# Editing a minibinder against ribosomal protein eL31

The target, large ribosomal subunit protein eL31 from Candidatus Verstraetearchaeota: MSSEIIEEKVVTINLRRAYLASGKRAAPRAINIIRNIVKKIADTNEIKISNEVNMAIWSRGKGKTLRKISIKVQKLKDGTAKVILASS

The starting design, a 71-residue minibinder: QKKIEIELKKDGDYYIYIFYFPKEGYEDDEELEKVISKIEEIFFELSDDVEYVEETKREDYFEFIVVLKAD

Predicted structure:
Amino acid sequence: MSSEIIEEKVVTINLRRAYLASGKRAAPRAINIIRNIVKKIADTNEIKISNEVNMAIWSRGKGKTLRKISIKVQKLKDGTAKVILASS
Amino acid sequence: QKKIEIELKKDGDYYIYIFYFPKEGYEDDEELEKVISKIEEIFFELSDDVEYVEETKREDYFEFIVVLKAD
Repeated sequence: MSSEIIEEKVVTINLRRAYLASGKRAAPRAINIIRNIVKKIADTNEIKISNEVNMAIWSRGKGKTLRKISIKVQKLKDGTAKVILASS
Repeated sequence: QKKIEIELKKDGDYYIYIFYFPKEGYEDDEELEKVISKIEEIFFELSDDVEYVEETKREDYFEFIVVLKAD
């Protein structure tokens, strides 16, 4: 009775709005943007963001401007949406 | 000749561009990715209103969607 992936989409999300104000609060804002978009795409409030996605957002420091992020949204049969990094 | 069909929908404050890529002519993932990347680049450069883009493989076509939210 494991949850089965019924749909998978590759989504690239614009994160520039997370950085419009202070970079100090960009990570929470970026996560909120991702959650809101995934909520729409998967039509669910049960969203599980992988550690890899969290770390990519959290560790974005001064290295590169993270204006967008590419993820896979995996819609499960039980109504949960998993969010993982879209590796190429 | 490759033929990409484009549909524009409006849903409330959202403008949704849907690009339909026939699998015939775009069977090579590299060519598909080049065109999609170019479209994505153009939209992100032209508008700060782009909220996200998504790619979905369908039975007979590939679907690339650009979602914009005005204001």

The site centers on an exposed target strand running from K9 to N14. Nearby are K68, on another strand, and the helical residues R16, R17, I37, K40 and I41, so the surface mixes positive charge with hydrophobic patches. The binder extends the target's sheet with its third strand, whose E51, V53 and E55 make backbone hydrogen bonds to target N14, T12 and V10. Its first helix lies alongside.

All structures and effects here are computed, with outcomes judged from interface scores and none measured by experiment. Each variant is built on the incumbent, the best design so far, and compared with it.

## D48W and Y52S

The variant with D48W and Y52S is inferior by the score. Binder D48, in a loop, forms a salt bridge with target R16, while Y52, on the pairing strand, rests against target V11, I13, I37 and I41. The edits remove both the charge and the ring. No reliable pose emerges, and the two effects cannot be separated.

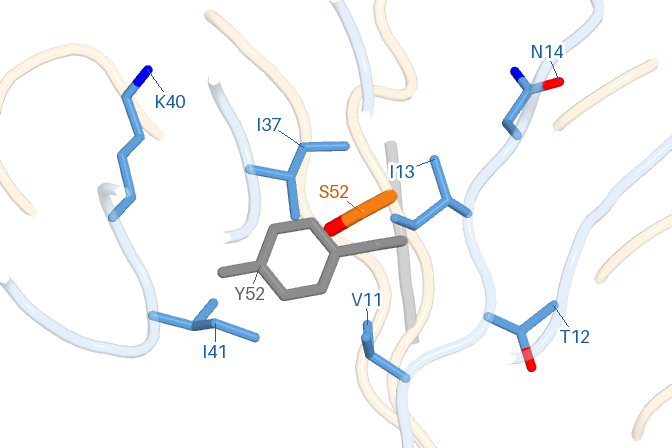
Y52S near target V11, I13, I37 and I41, with the old side chain in gray, the new one in orange and target residues in blue. Only one of the repeated predictions is pictured each time, with dashes for its possible hydrogen bonds; the text goes by what most predictions agree on, which may be fewer bonds.

## E40W and E55L

E40W with E55L comes out about level in the prediction. In the binder's helix, W40 still touches target T12 and trades a salt bridge with K68 for packing against it. L55 keeps the backbone bond to target V10 but loses the packing there. Elsewhere, binder D49 gains a salt bridge to target R17, E54 settles against target K9, and F44 leaves target K68. Gains and losses may cancel, and the starting design stays.

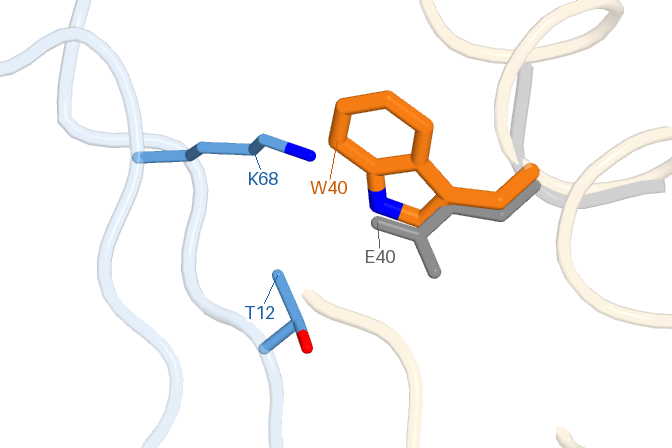
E40W beside target T12 and K68.

## F44Y

F44Y comes out behind in the prediction. The original ring projects from the binder's helix against target N14 and K68. Tyrosine adds only a hydroxyl, which may be hard to accommodate here, though the modelled complex is too uncertain to show how.

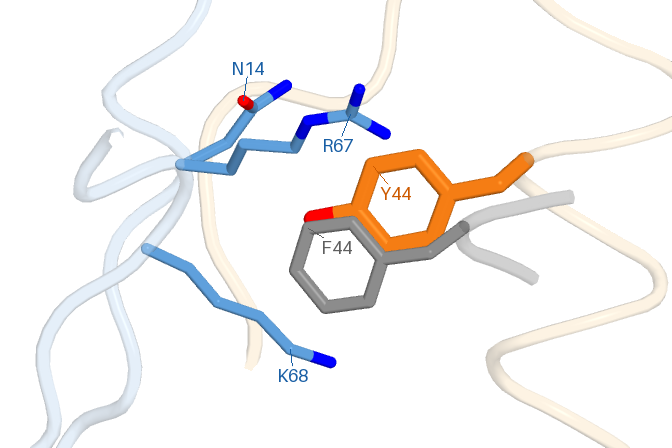
F44Y with target N14, R67 and K68.

## D48P

D48P leaves the score essentially unchanged. The binder's loop gives up its salt bridge to target R16, and proline only grazes target N14. That ion pair apparently contributes little in this design, as is common for bridges exposed to water.

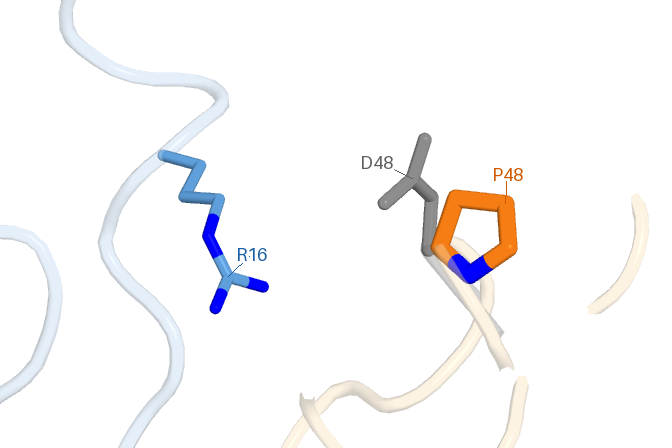
D48P next to target R16.

## Y14N and Y52L

Together, Y14N and Y52L are inferior by the score. Binder Y14, on the second strand, hydrogen-bonds to target K40, and asparagine has much less reach. Leucine keeps position 52 hydrophobic but offers less surface to the target's valine and isoleucines. The pose is uncertain, and either edit could be responsible.

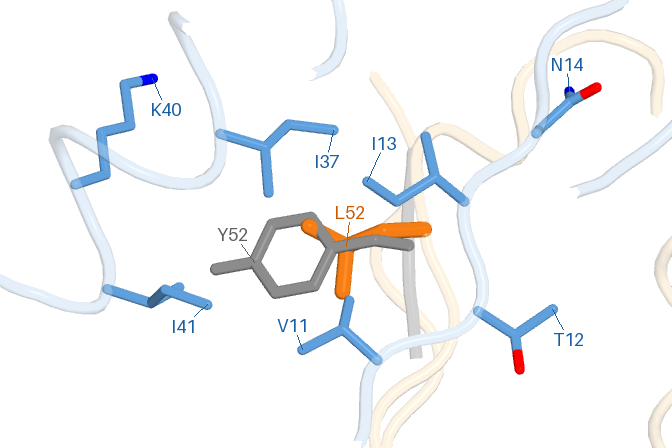
Y52L facing target V11, I13, I37 and I41.

## D48E

With D48E, the prediction is close to a tie. The longer side chain keeps its charge, yet the salt bridge to target R16 gives way to glancing contact with N14, R16 and R17. As with proline, losing the bridge seems to cost little.

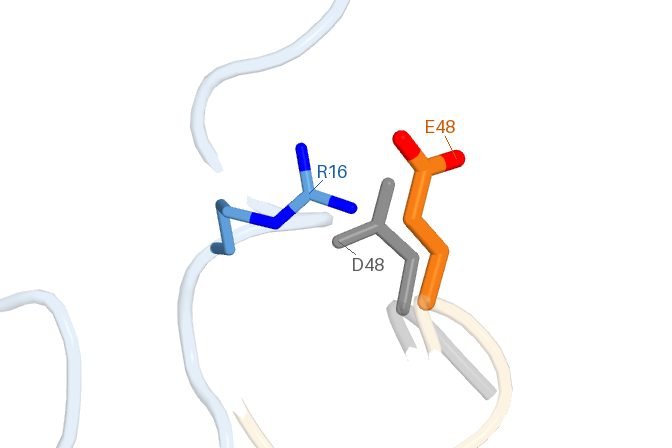
D48E alongside target R16.

## F44N and E51D

The combination of F44N and E51D comes out behind in the prediction. The first edit removes the ring lying against target N14 and K68. The second shortens a strand residue that touches target I37 and forms a salt bridge with target K40, and aspartate is also a poor strand former. Both are plausible costs, but there is no dependable pose to examine.

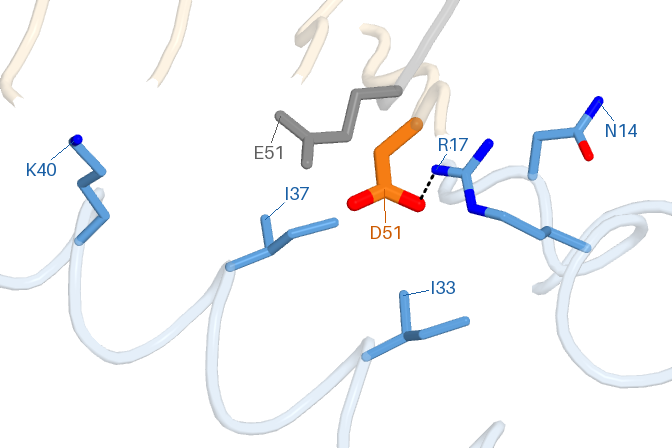
E51D among target N14, R17, I33, I37 and K40.

## Y14F and D48P

Y14F with D48P is roughly equal to the incumbent by the score. Phenylalanine lacks the hydroxyl that bonds to target K40, and proline cannot form the salt bridge to target R16. This hints that both polar contacts are dispensable, but the pose is unreliable, so the tie is weak evidence. The starting design remains the incumbent.

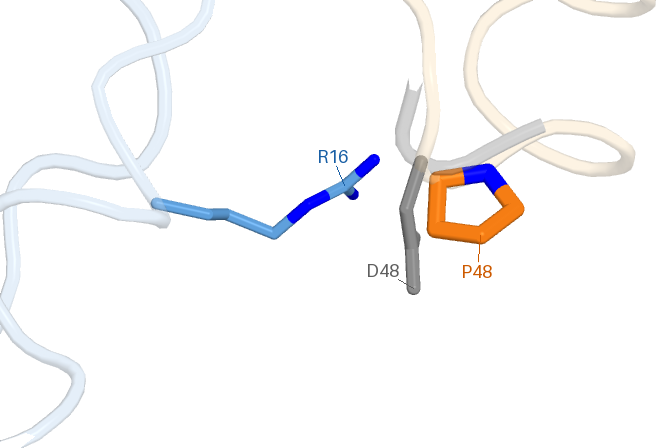
D48P and target R16.

## E40N

E40N is far superior by the score and becomes the incumbent. Binder E40 leans on target T12 and forms a salt bridge with K68, whereas the shorter, neutral asparagine hydrogen-bonds to T12. A short amide probably suits the threonine beside the paired strands better than glutamate or tryptophan does. The gain comes even though binder E51 loses its packing with target I37, and binder V53 its packing with target T12.

Other contacts shift in models of this design. Binder F44 also reaches target T12, D48 engages target R16 more closely, E51 pairs with target R17, and E54 touches target I41.

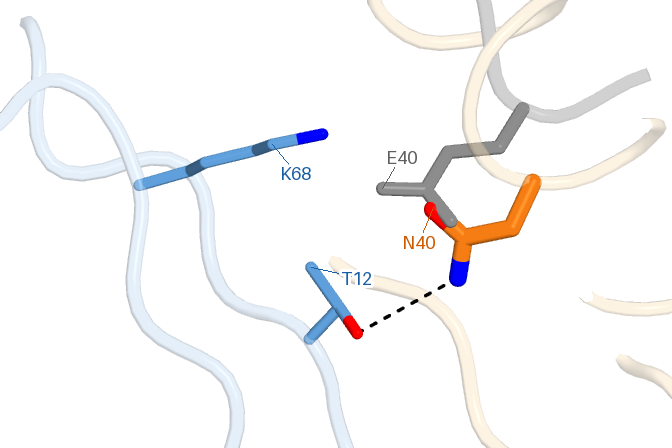
E40N with target T12 and K68.

## D48L and E54D

D48L with E54D falls far behind in the prediction. Binder D48 now meets target R16 through packing, a backbone hydrogen bond and a salt bridge, the last of which leucine cannot make. Binder E54 pairs with target K9 and lies against I41, and aspartate may be too short for that and may weaken the strand. With no trustworthy pose, the loss cannot be assigned to either edit.

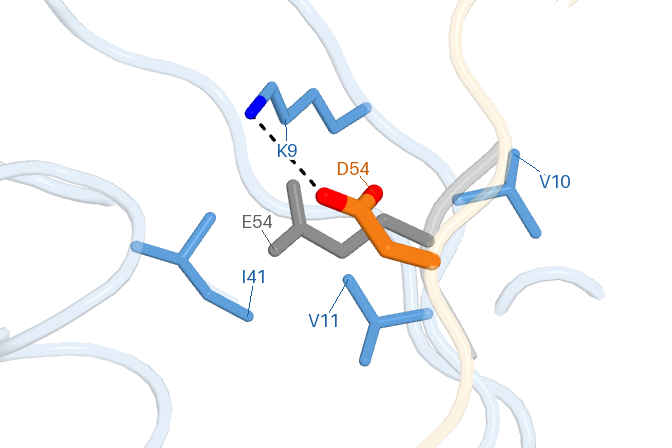
E54D near target K9, V10, V11 and I41.

## E51A and R58L

The variant carrying E51A and R58L is inferior by the score. Alanine preserves the backbone bond to target N14 but drops the salt bridge to R17. Binder R58, in a loop, only brushes target E7, and leucine makes no consistent contact. The lost bridge is the more obvious explanation, although the edits are not tested separately.

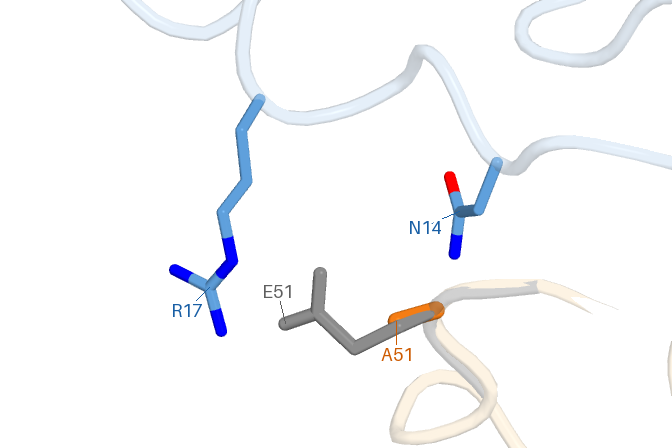
E51A beside target N14 and R17.

## E41L and E55R

E41L paired with E55R comes out behind in the prediction. Helix position 41 of the binder only skims target K68, before and after. R55 retains both the backbone bond and the packing with target V10. The contacts do not explain the decline, but both edits make the binder more positive opposite an already basic surface.

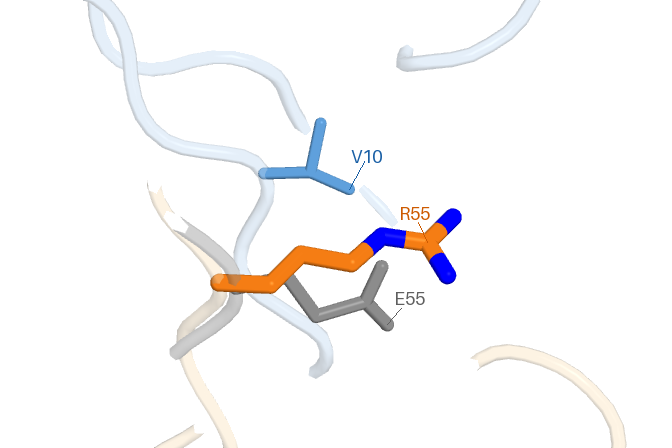
E55R against target V10.

## E55K

On its own, E55K is inferior by the score. Lysine keeps the same backbone bond and packing with target V10 as glutamate. The result agrees with the arginine variant and suggests that positive charge is unwelcome at this binder position.

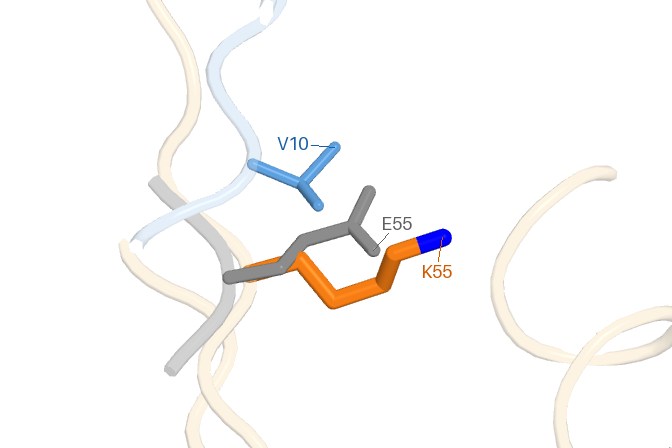
E55K against target V10.

## Y52V

Y52V comes out far behind in the prediction, with no credible pose. Valine is hydrophobic and favors strands, but it cannot span target V11, I13, I37 and I41 as tyrosine does. This single edit points to a need for a large side chain, and fits the earlier declines of the variants containing serine or leucine here.

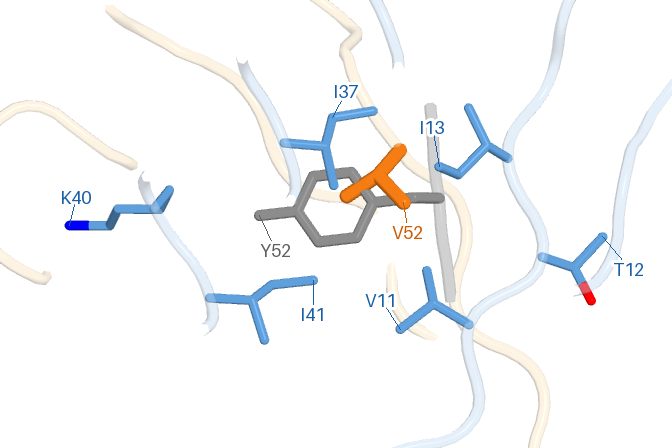
Y52V opposite target V11, I13, I37 and I41.

## T56W and K69E

T56W with K69E is far inferior by the score. Strand position 56 of the binder contacts target K9 as either residue. On the binder's fourth strand, K69E replaces a like-charge approach to target R17 with a salt bridge, which looks favorable. The contacts therefore do not account for the loss. Tryptophan's bulk is one possible cause, but it is not isolated.

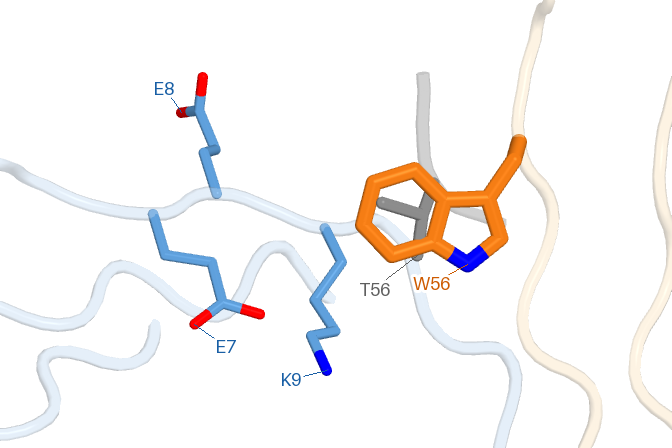
T56W near target E7, E8 and K9.

## F44Y with N40 in place

Made on the incumbent that carries N40, F44Y comes out far behind in the prediction. Binder F44 lies against target T12, N14 and K68. Tyrosine stays against T12 and N14 and adds a hydrogen bond to the T12 backbone, but loses K68. The new bond may not repay the cost of burying a hydroxyl and shifting the ring. Phenylalanine is preferred in both backgrounds.

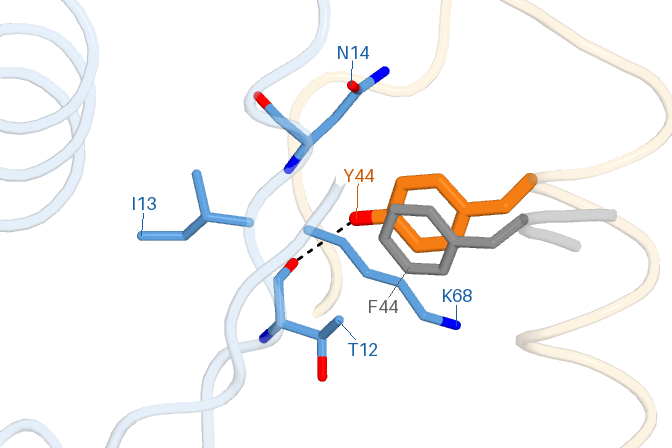
F44Y among target T12, I13, N14 and K68.

## V53F

V53F is inferior by the score. This strand residue keeps its backbone bond to target T12, and the ring adds packing against the same threonine. Meanwhile binder F44 loses target T12 and picks up R67, and binder E51 loses its salt bridge to target R17. The extra bulk appears to displace more useful neighboring contacts.

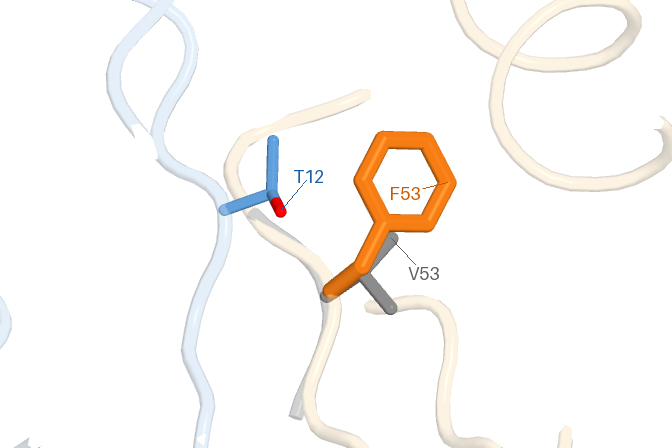
V53F beside target T12.

## E55T and K69R

E55T with K69R comes out ahead in the prediction, and both edits join E40N in the incumbent. T55 keeps the backbone bond to target V10 but gives up the packing, while R69, like the lysine before it, sits near the positive charge of target R17. No new contact explains the gain. Threonine's preference for strands may help, though neither edit can be credited alone.

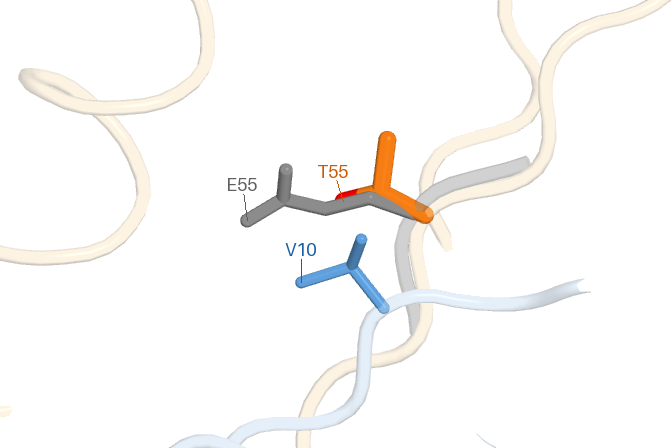
E55T next to target V10.

## V53A and E54V

The variant with V53A and E54V is superior by the score, and both edits are kept. A53 preserves the backbone bond to target T12. V54 exchanges a salt bridge with target K9 for packing against K9 and V11, and still touches I41, while binder Y52 loses contact with target V11. Valine plausibly fills out the hydrophobic patch, and alanine may relieve crowding near target T12, but their shares are unknown.

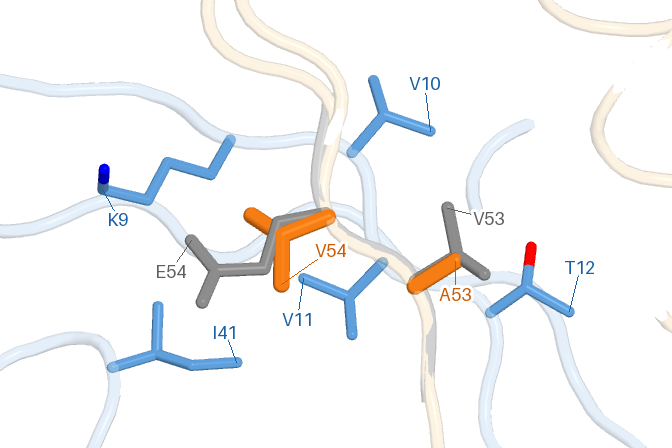
E54V and V53A along target K9, V10, V11 and T12, with I41 nearby.

## The final design

The best design carries E40N, V53A, E54V, E55T and K69R. It is far superior to the start by the score, and its interface is predicted with confidence, although actual binding is untested.

Its sequence: QKKIEIELKKDGDYYIYIFYFPKEGYEDDEELEKVISKINEIFFELSDDVEYAVTTKREDYFEFIVVLRAD

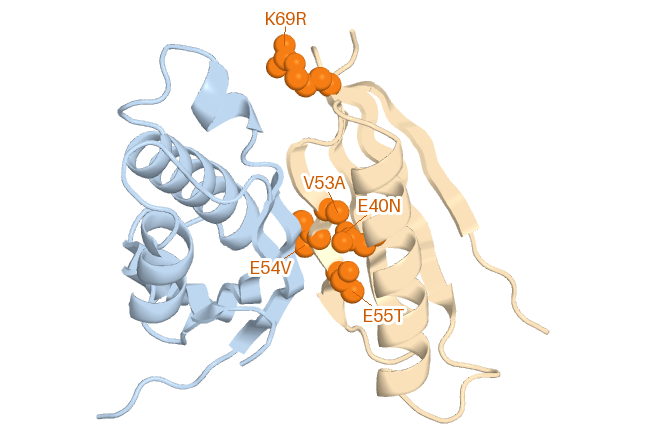
The whole final complex, with the target in pale blue, the binder in pale orange and the side chains that differ from the start as orange spheres.

## What this target wants from a binder

The predictions favor a strand that pairs with target V10, T12 and N14 through the backbone of binder positions 55, 53 and 51. On that strand they favor a large aromatic, Y52, against target I13, I37 and I41. From the helix, they favor a short amide at position 40, hydrogen-bonded to target T12, and phenylalanine at 44, against target T12, N14 and K68.

With less certainty, because the edits come in pairs, they favor a small residue at binder position 53, valine at 54 and threonine at 55, along with keeping E51 opposite target R17. Binder E41 and D48 form salt bridges to target K68 and R16 in the final model, though D48 is replaceable in the starting design.

The predictions argue against shrinking binder Y52, adding a hydroxyl to F44, placing a bulky ring at 53 or putting positive charge at 55. Charge pairing alone is a poor guide on this basic surface: the variants with E40N and E54V each give up a salt bridge and come out ahead, and the final model tolerates binder R58 and R69 close to target K9 and R17.